# Recognition of a RAP domain-containing protein by a helical minibinder

A tryptophan sits on a helix of the RAP domain-containing protein from Emiliania huxleyi, among leucines, alanines and a glycine. With an adjoining loop, a short strand and part of another helix, this surface forms the site addressed by a 93-residue minibinder. All structures here are computed models of the complex, and all binding outcomes are predictions drawn from them, not measurements.

Target sequence: MIAECVRVVSDSLAQDPSGWSIGDRSQLHQWQLWLSLEHGADAQQYLLSASQRQLCCAALREEPTTTSKLHLSVWAAILGVRSGSTMEYVEPLTGYSLDLALPSSRIAIEVDGPSHFLLPDNRKPNGPTLLKRRLLTAAGWRVINVPFYEWEGQKTDGERHAYLEKALAWAEAQEATAKPDSPLPSAVAPHPPASKAASSSSFRGDGPESCRLREDAGPRAALTRGSVLGELRRERREAAQLST

Starting binder: MSVAKVIRNFAEFFVKVVYEGDDLEPDDEFTRELLRAFKRFARRGGSEEELYEEYYRLFMEKLGDELDDEEREELRERLRDLVRFQFILRRRR

The predicted pose of the binder on its target:
Amino acid sequence: MIAECVRVVSDSLAQDPSGWSIGDRSQLHQWQLWLSLEHGADAQQYLLSASQRQLCCAALREEPTTTSKLHLSVWAAILGVRSGSTMEYVEPLTGYSLDLALPSSRIAIEVDGPSHFLLPDNRKPNGPTLLKRRLLTAAGWRVINVPFYEWEGQKTDGERHAYLEKALAWAEAQEATAKPDSPLPSAVAPHPPASKAASSSSFRGDGPESCRLREDAGPRAALTRGSVLGELRRERREAAQLST
Amino acid sequence: MSVAKVIRNFAEFFVKVVYEGDDLEPDDEFTRELLRAFKRFARRGGSEEELYEEYYRLFMEKLGDELDDEEREELRERLRDLVRFQFILRRRR
Repeated sequence: MIAECVRVVSDSLAQDPSGWSIGDRSQLHQWQLWLSLEHGADAQQYLLSASQRQLCCAALREEPTTTSKLHLSVWAAILGVRSGSTMEYVEPLTGYSLDLALPSSRIAIEVDGPSHFLLPDNRKPNGPTLLKRRLLTAAGWRVINVPFYEWEGQKTDGERHAYLEKALAWAEAQEATAKPDSPLPSAVAPHPPASKAASSSSFRGDGPESCRLREDAGPRAALTRGSVLGELRRERREAAQLST
Repeated sequence: MSVAKVIRNFAEFFVKVVYEGDDLEPDDEFTRELLRAFKRFARRGGSEEELYEEYYRLFMEKLGDELDDEEREELRERLRDLVRFQFILRRRR
């Protein structure tokens, strides 16, 4: 099953790489990354070629981004809390753009606006947000998430400073997950069924209260094996009918 | 008279200038001096290094006698971060 799906994807990318949208290739990249970081030594047999993985990784950088007033507020505040921060840091192992990074400490700070949360409450992180946190954690980063509703609750510059200081001090006290030597191949291969691969039993890593990785990231991961392959099969059927 | 607090205050004020216009005046005289230095630099052009050196000169003039070697190294790092932040914001406009 997985090997057949990889072959179909690989052949399709080789035949018509431009037929895959930026979003599709970004999802393929995150799927490949998830395999290599979480599912280990057997992942090699399920990897796309190096050139195809690079094509998919590059799509992660090509997706449009916007910088909000929320992001700028957090960015300005961090300048008074720690030196050595970098905004819009492209993480070299995963290809993710981090809102803020302290690379020497391997701390990532992700500023989460309302679009990162499930309706109607806007308090539960969505699948893509949980997946990014999970994959960055697996890559050896300590991830602090700054939700908009927590940040907006800080009314003064002093409160904002204390908020970030507390989150950073907590992150600095934590032992980081060991950095993988190489994301591809990873030491652990996923087993074939995508729903099992996304189960809570494969989930690990917790952060502080403000930057925690959710325990159930597996069920909410938008890029489970099943969801990625299901979307790709659907798109291929649509393309065969309409040639778009 | 914390270096970190001065930099935070200037960075926060700089965000307001970007959103609300460059006719705002900071309450604090030193922050006004820093903003004037940025505006002169922005008008004539120049490198991140040149803006960093101007800020370092101003901070050392204001606080230099109060800083030991470790604090001066921290100041340099924070000013480089601040300048990069300002260039990122300038580019985005």

The binder meets the target through its helices 1 and 4. Each step makes a change to the parent, the best design up to that point.

## 1. F85L

F85L, in binder helix 4, is disfavored by the calculation. Phe85 rests against the target's Trp75, Ala76, Leu79 and Met87, whereas leucine reaches only Trp75 and Met87. Binder Leu82 picks up a contact with target Leu79, apparently without making up the loss. The broad ring probably covers this nonpolar patch better than a smaller, branched chain, and Phe85 stays.

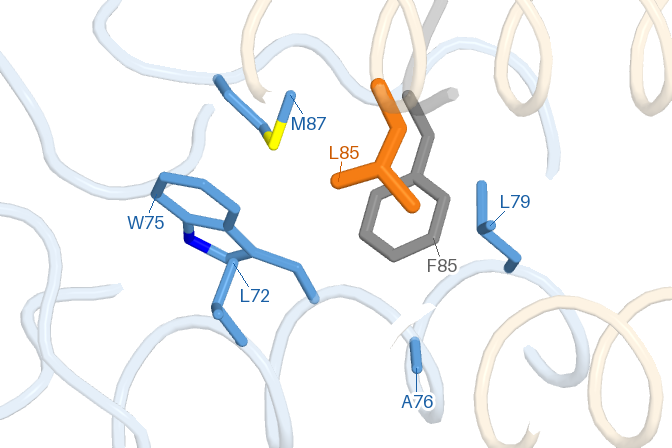
F85L beside target Trp75, Ala76, Leu79 and Met87, with the old side chain gray, the new one orange and target residues blue. Throughout, dashed lines are the polar contacts of just the one model drawn; the discussion ignores those that don't recur across predictions.

## 2. I88F

With I88F, a turn farther along helix 4, predicted binding is stronger. Isoleucine touches only target Met87, while phenylalanine also lies against target Trp75 and Glu88. The ring thus spans the target's helix and strand, which plausibly buries more nonpolar surface. This design becomes the parent.

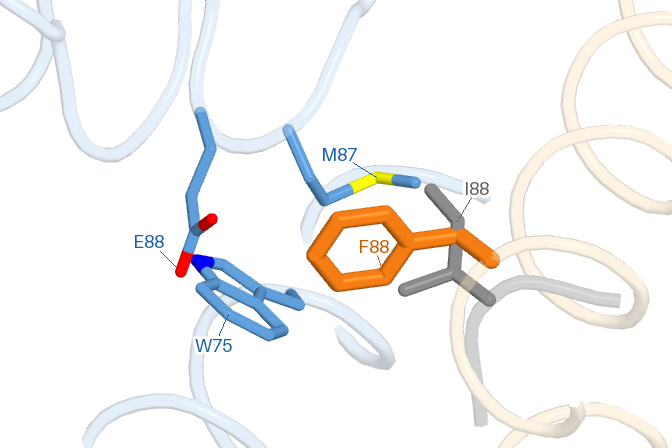
I88F with target Trp75, Met87 and Glu88.

## 3. A4F

A4F, in helix 1, weakens predicted binding. Binder Ala4 fits against target Gly80, which the phenylalanine only grazes. Because glycine has no side chain, it lets another helix come close, and a bulky partner probably cannot use that narrow space. New hydrogen bonds, from binder Glu74 and Arg78 to target Ser83 and from Arg78 to the target's Gly80 backbone, do not rescue the change.

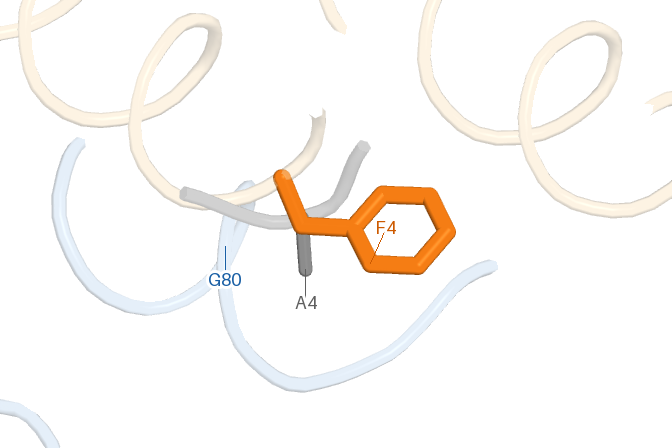
A4F opposite target Gly80.

## 4. F85N

The calculation strongly disfavors F85N. Asparagine still touches target Trp75 and Met87 and adds a hydrogen bond to the Met87 backbone, but gives up target Ala76 and Leu79. Binder Phe88 also loses target Trp75, although binder Val15, Glu20 and Leu89 gain contacts. A small polar amide seems to suit this greasy patch even less than leucine does, perhaps because it must shed water to enter.

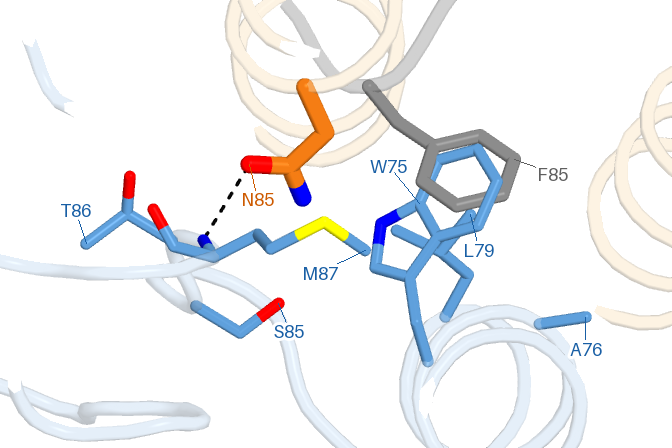
F85N among target Trp75, Ala76, Leu79 and Met87.

## 5. E12R

Predicted binding is weaker after E12R, in helix 1. Binder Glu12 lies near the similarly charged target Asp157. Arginine turns that pairing into direct contact and a salt bridge, and binder Tyr19 gains a contact with target Lys69. These apparent gains do not explain the result, so a new salt bridge is no guarantee of a better design. The parent keeps Glu12.

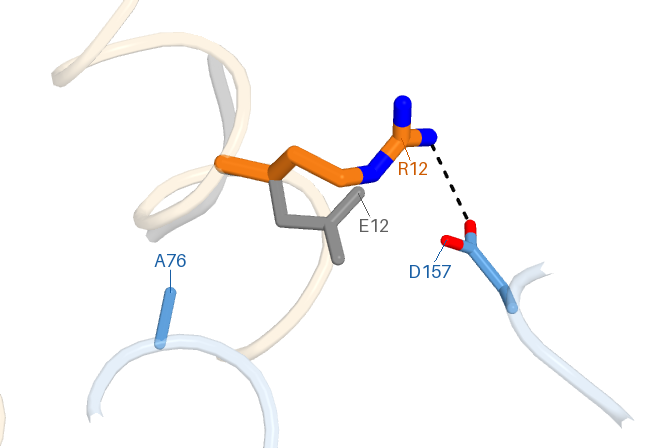
E12R near target Ala76 and Asp157.

## 6. D81Y

D81Y, in helix 4, makes predicted binding much weaker. Binder Asp81 sits against the target loop, touching Ser83 and hydrogen bonding to the backbone of Gly84. Tyrosine instead reaches among target Ile78, Leu79, Ser85, Met87 and Leu100 and bonds to the target's Trp75 backbone. Meanwhile binder Phe85 loses target Leu79, and binder Phe88 loses target Met87. The new ring appears to sacrifice the loop anchor while crowding its own neighbors.

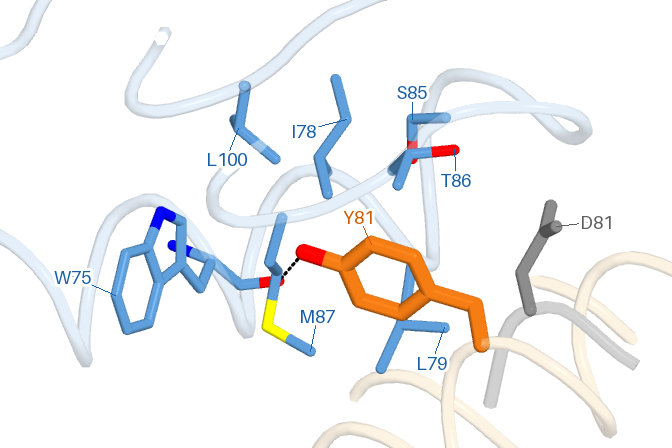
D81Y with target Trp75, Ile78, Leu79, Ser85, Met87 and Leu100.

## 7. F88V

F88V is disfavored relative to the parent. Valine retains target Met87 but falls short of target Trp75 and Glu88, much as the original isoleucine does. A side chain that branches close to the backbone probably lacks the reach to bridge strand and helix. Phe88 is retained.

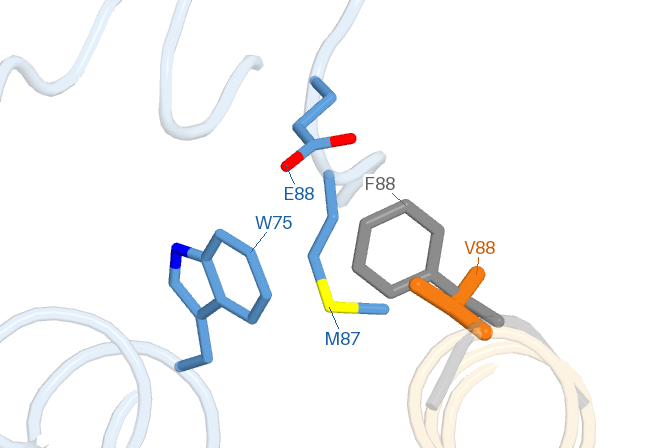
F88V beside target Trp75, Met87 and Glu88.

## 8. R92G

R92G, near the binder's C terminus in helix 4, gives weaker predicted binding. Arg92 forms a hydrogen bond with target Thr67 and a salt bridge with target Glu88, while glycine makes no lasting contact. Losing these polar links is a likely cause, and glycine may also loosen the end of the helix.

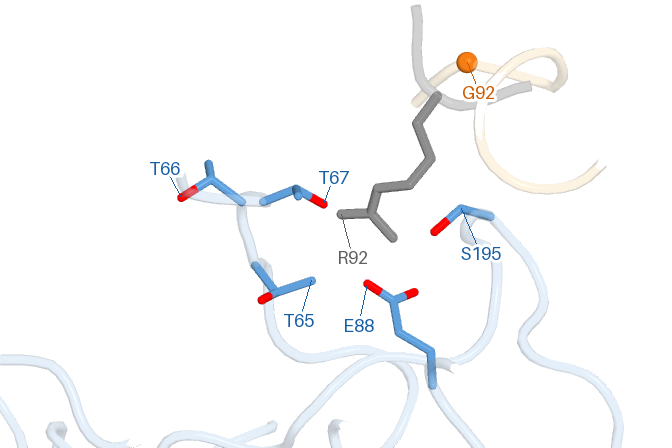
R92G near target Thr67 and Glu88.

## 9. A4L

A4L is heavily disfavored by the calculation. Like phenylalanine, leucine merely brushes target Gly80, where alanine sits snugly. Both larger residues fare worse, which suggests that fit matters more here than added hydrophobicity. The contacts do not show why leucine costs more than phenylalanine.

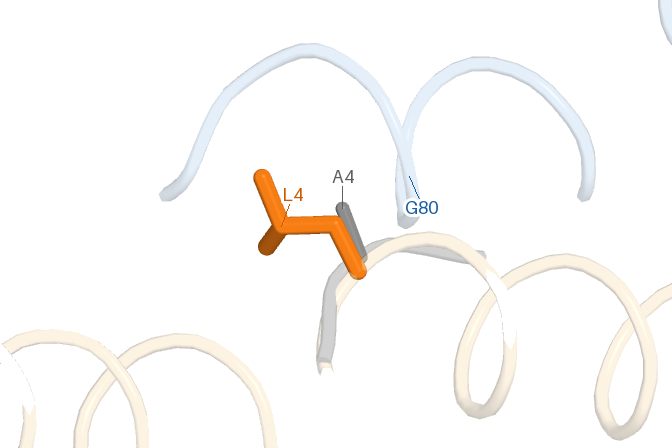
A4L facing target Gly80.

## 10. F88L

F88L leaves predicted binding about the same, and the parent keeps phenylalanine. Leucine lets go of target Met87 and Glu88 but holds on to target Trp75. This clarifies binder position 88: phenylalanine and leucine reach the tryptophan, while the less favored isoleucine and valine do not. Contact with Trp75 seems to matter more than aromatic character.

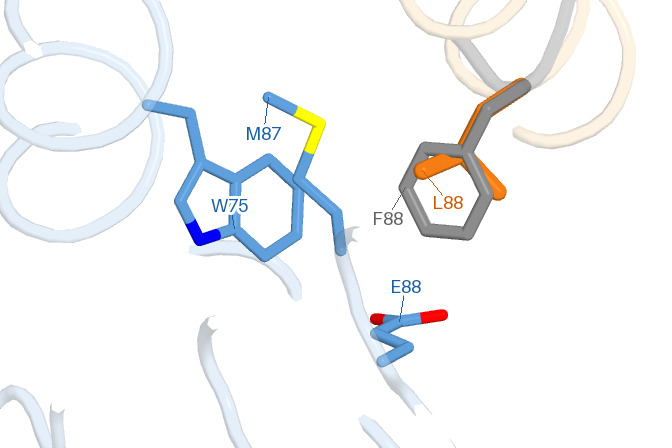
F88L alongside target Trp75, Met87 and Glu88.

## 11. L89N

Predicted binding is far weaker with L89N, in helix 4. Both side chains touch target Leu72, and binder Arg8 even gains a contact with target Gly80, so no lost contact accounts for the drop. The likelier cause is chemical: a polar amide pressed against leucine finds no hydrogen bond there to replace those it makes with water.

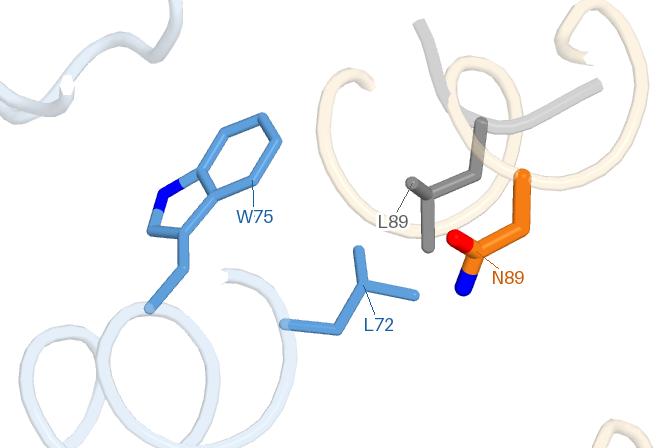
L89N with target Leu72 and Trp75.

## 12. D81R

D81R is strongly disfavored. In the parent, Asp81 touches target Ser83 and bonds to the target's Gly84 backbone. With arginine the calculation finds no reliable arrangement, so new contacts cannot be assigned. Taken with D81Y, the result suggests that this loop suits a short hydrogen bond acceptor, although the effects of size and charge are not separated.

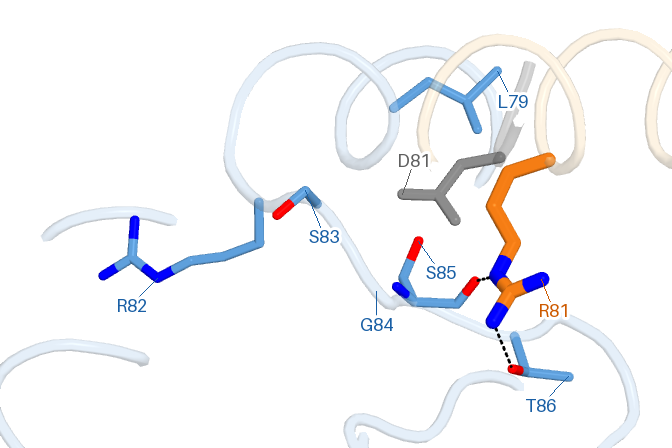
D81R by target Arg82, Ser83, Gly84 and Ser85.

## 13. R8W

The calculation favors R8W, in helix 1. Arginine touches only target Ala77. Tryptophan keeps that contact and extends to target Gly80, Asp157, Arg160 and His161, lying across two target helices. Its large, flat ring probably fills space that arginine leaves open, and removing a positive charge near target Arg160 may also help. The new parent carries R8W+I88F.

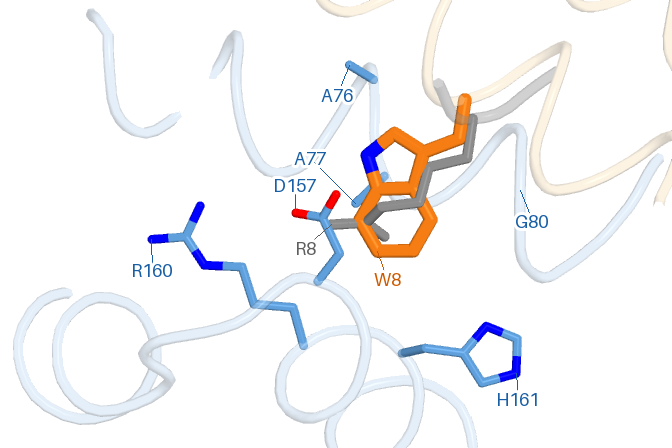
R8W among target Ala77, Gly80, Asp157, Arg160 and His161.

## 14. F85L

On the new parent, F85L again weakens predicted binding. Leucine keeps target Trp75 and Met87 and loses target Ala76 and Leu79, just as before. Binder Ile7 and Leu82 now touch target Leu79, and binder Glu20 touches target Leu72, without offsetting the change. The preference for Phe85 holds in both backgrounds.

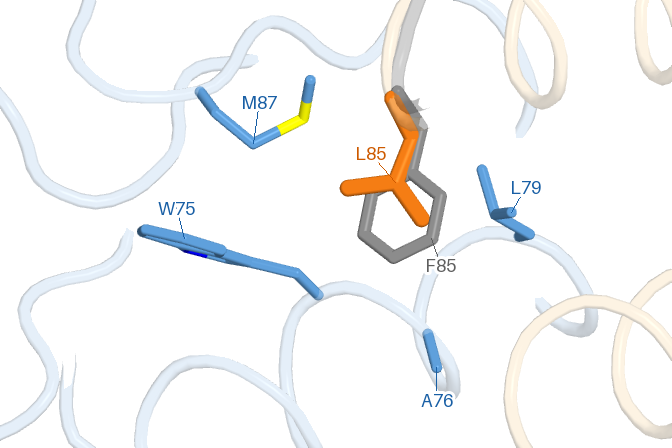
F85L with target Trp75, Ala76, Leu79 and Met87.

## 15. Y19F

Y19F, in helix 1, leads to much weaker predicted binding. Only a hydroxyl is removed: the ring still meets target Leu72 and now also touches target Lys69, while binder Leu89 loses target Trp75. That loss may contribute, but the contacts do not readily explain so large an effect. Tyr19 stays.

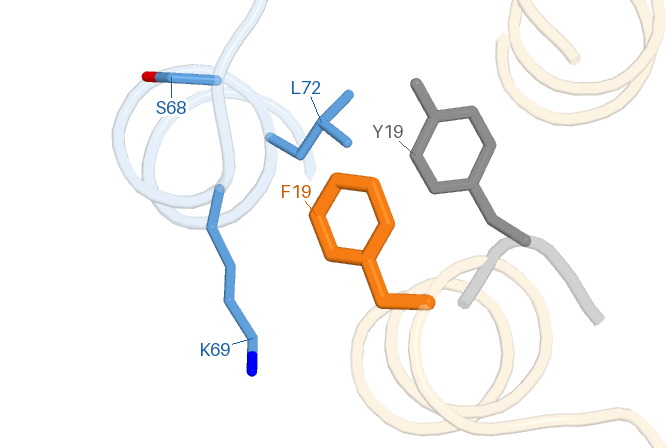
Y19F near target Ser68, Lys69 and Leu72, with the old binder overlaid on the new pose.

## 16. L89I

The calculation is essentially indifferent to L89I, and the parent is unchanged. Isoleucine lies against target Leu72 and Trp75, as leucine does in this parent. Set beside L89N, this suggests that binder position 89 needs nonpolar bulk but tolerates a different branching pattern.

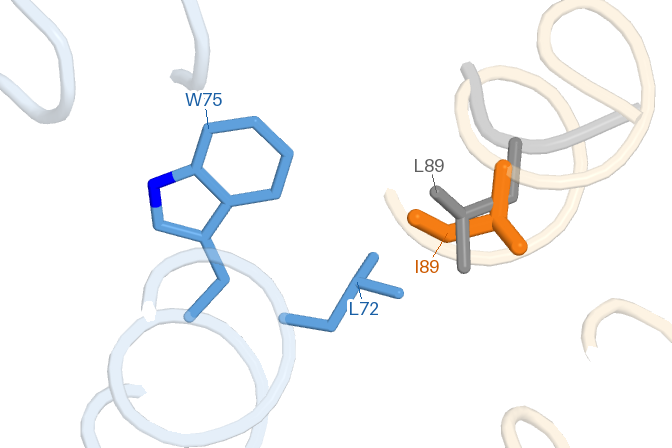
L89I beside target Leu72 and Trp75.

## 17. R92Y

With R92Y, predicted binding becomes far weaker. Tyrosine touches target Thr67 and hydrogen bonds to both it and target Glu88, but arginine's salt bridge to Glu88 is gone. The binder also shifts on the target, its Glu20 gaining contact with target Lys69 and its Leu89 losing target Trp75. Glycine and tyrosine both remove the charge pair, and the displacement may explain the heavier cost here.

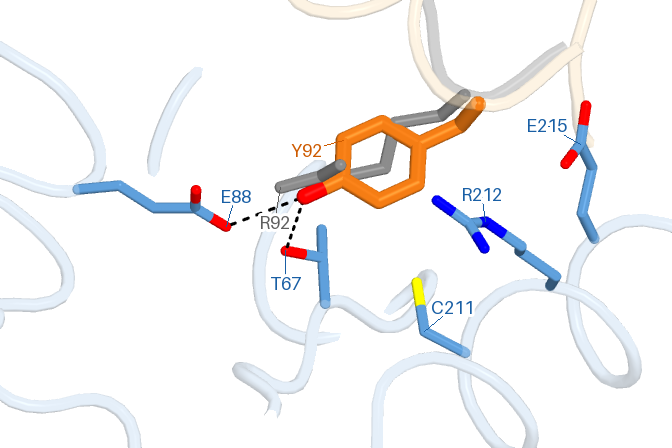
R92Y near target Thr67 and Glu88, with the old binder overlaid on the new pose.

## 18. E77P

E77P, in helix 4, makes little difference to predicted binding and is not carried forward. The hydrogen bond from binder Glu77 to target Ser83 gives way to simple contact with proline, and binder Trp8 loses target Gly80. Proline often disturbs a helix, yet it is tolerated here, and this hydrogen bond appears dispensable.

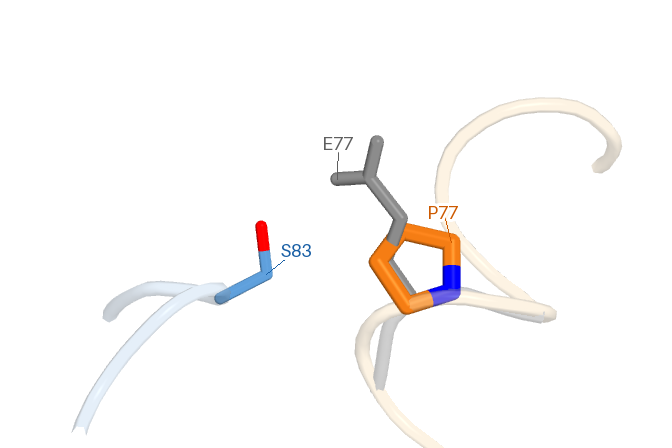
E77P next to target Ser83.

## The resulting design

The best design is R8W+I88F, whose predicted binding is much stronger than that of the start and whose interface is modeled with confidence.

Final binder: MSVAKVIWNFAEFFVKVVYEGDDLEPDDEFTRELLRAFKRFARRGGSEEELYEEYYRLFMEKLGDELDDEEREELRERLRDLVRFQFFLRRRR

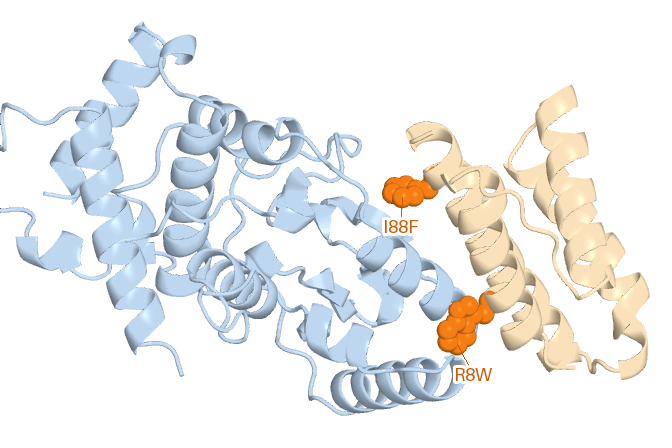
The whole final complex, with the target pale blue, the binder pale orange and the changed side chains, Trp8 and Phe88, as orange spheres.

## What this target wants from a binder

The predictions favor nonpolar coverage of the patch around target Trp75. On binder helix 4, that means phenylalanine at 85, phenylalanine or leucine at 88 to reach the tryptophan, and leucine or isoleucine at 89. On helix 1, they favor a small alanine at 4 opposite target Gly80 and a broad tryptophan at 8 spanning two target helices. They also prefer binder Tyr19 to phenylalanine and Glu12 to arginine, for reasons the contacts leave unclear.

Around this core, the favored polar links join binder Asp81 to the backbone of target Gly84, and binder Arg92 to target Glu88. Binder position 77 appears more forgiving.

The predictions argue against bulk at binder positions 4 and 81, smaller or polar residues at 85, isoleucine or valine at 88, a polar amide at 89, and loss of the arginine at 92. Added contacts are favored only where size and chemistry suit the local surface, and even a new hydrogen bond or salt bridge can accompany weaker predicted binding.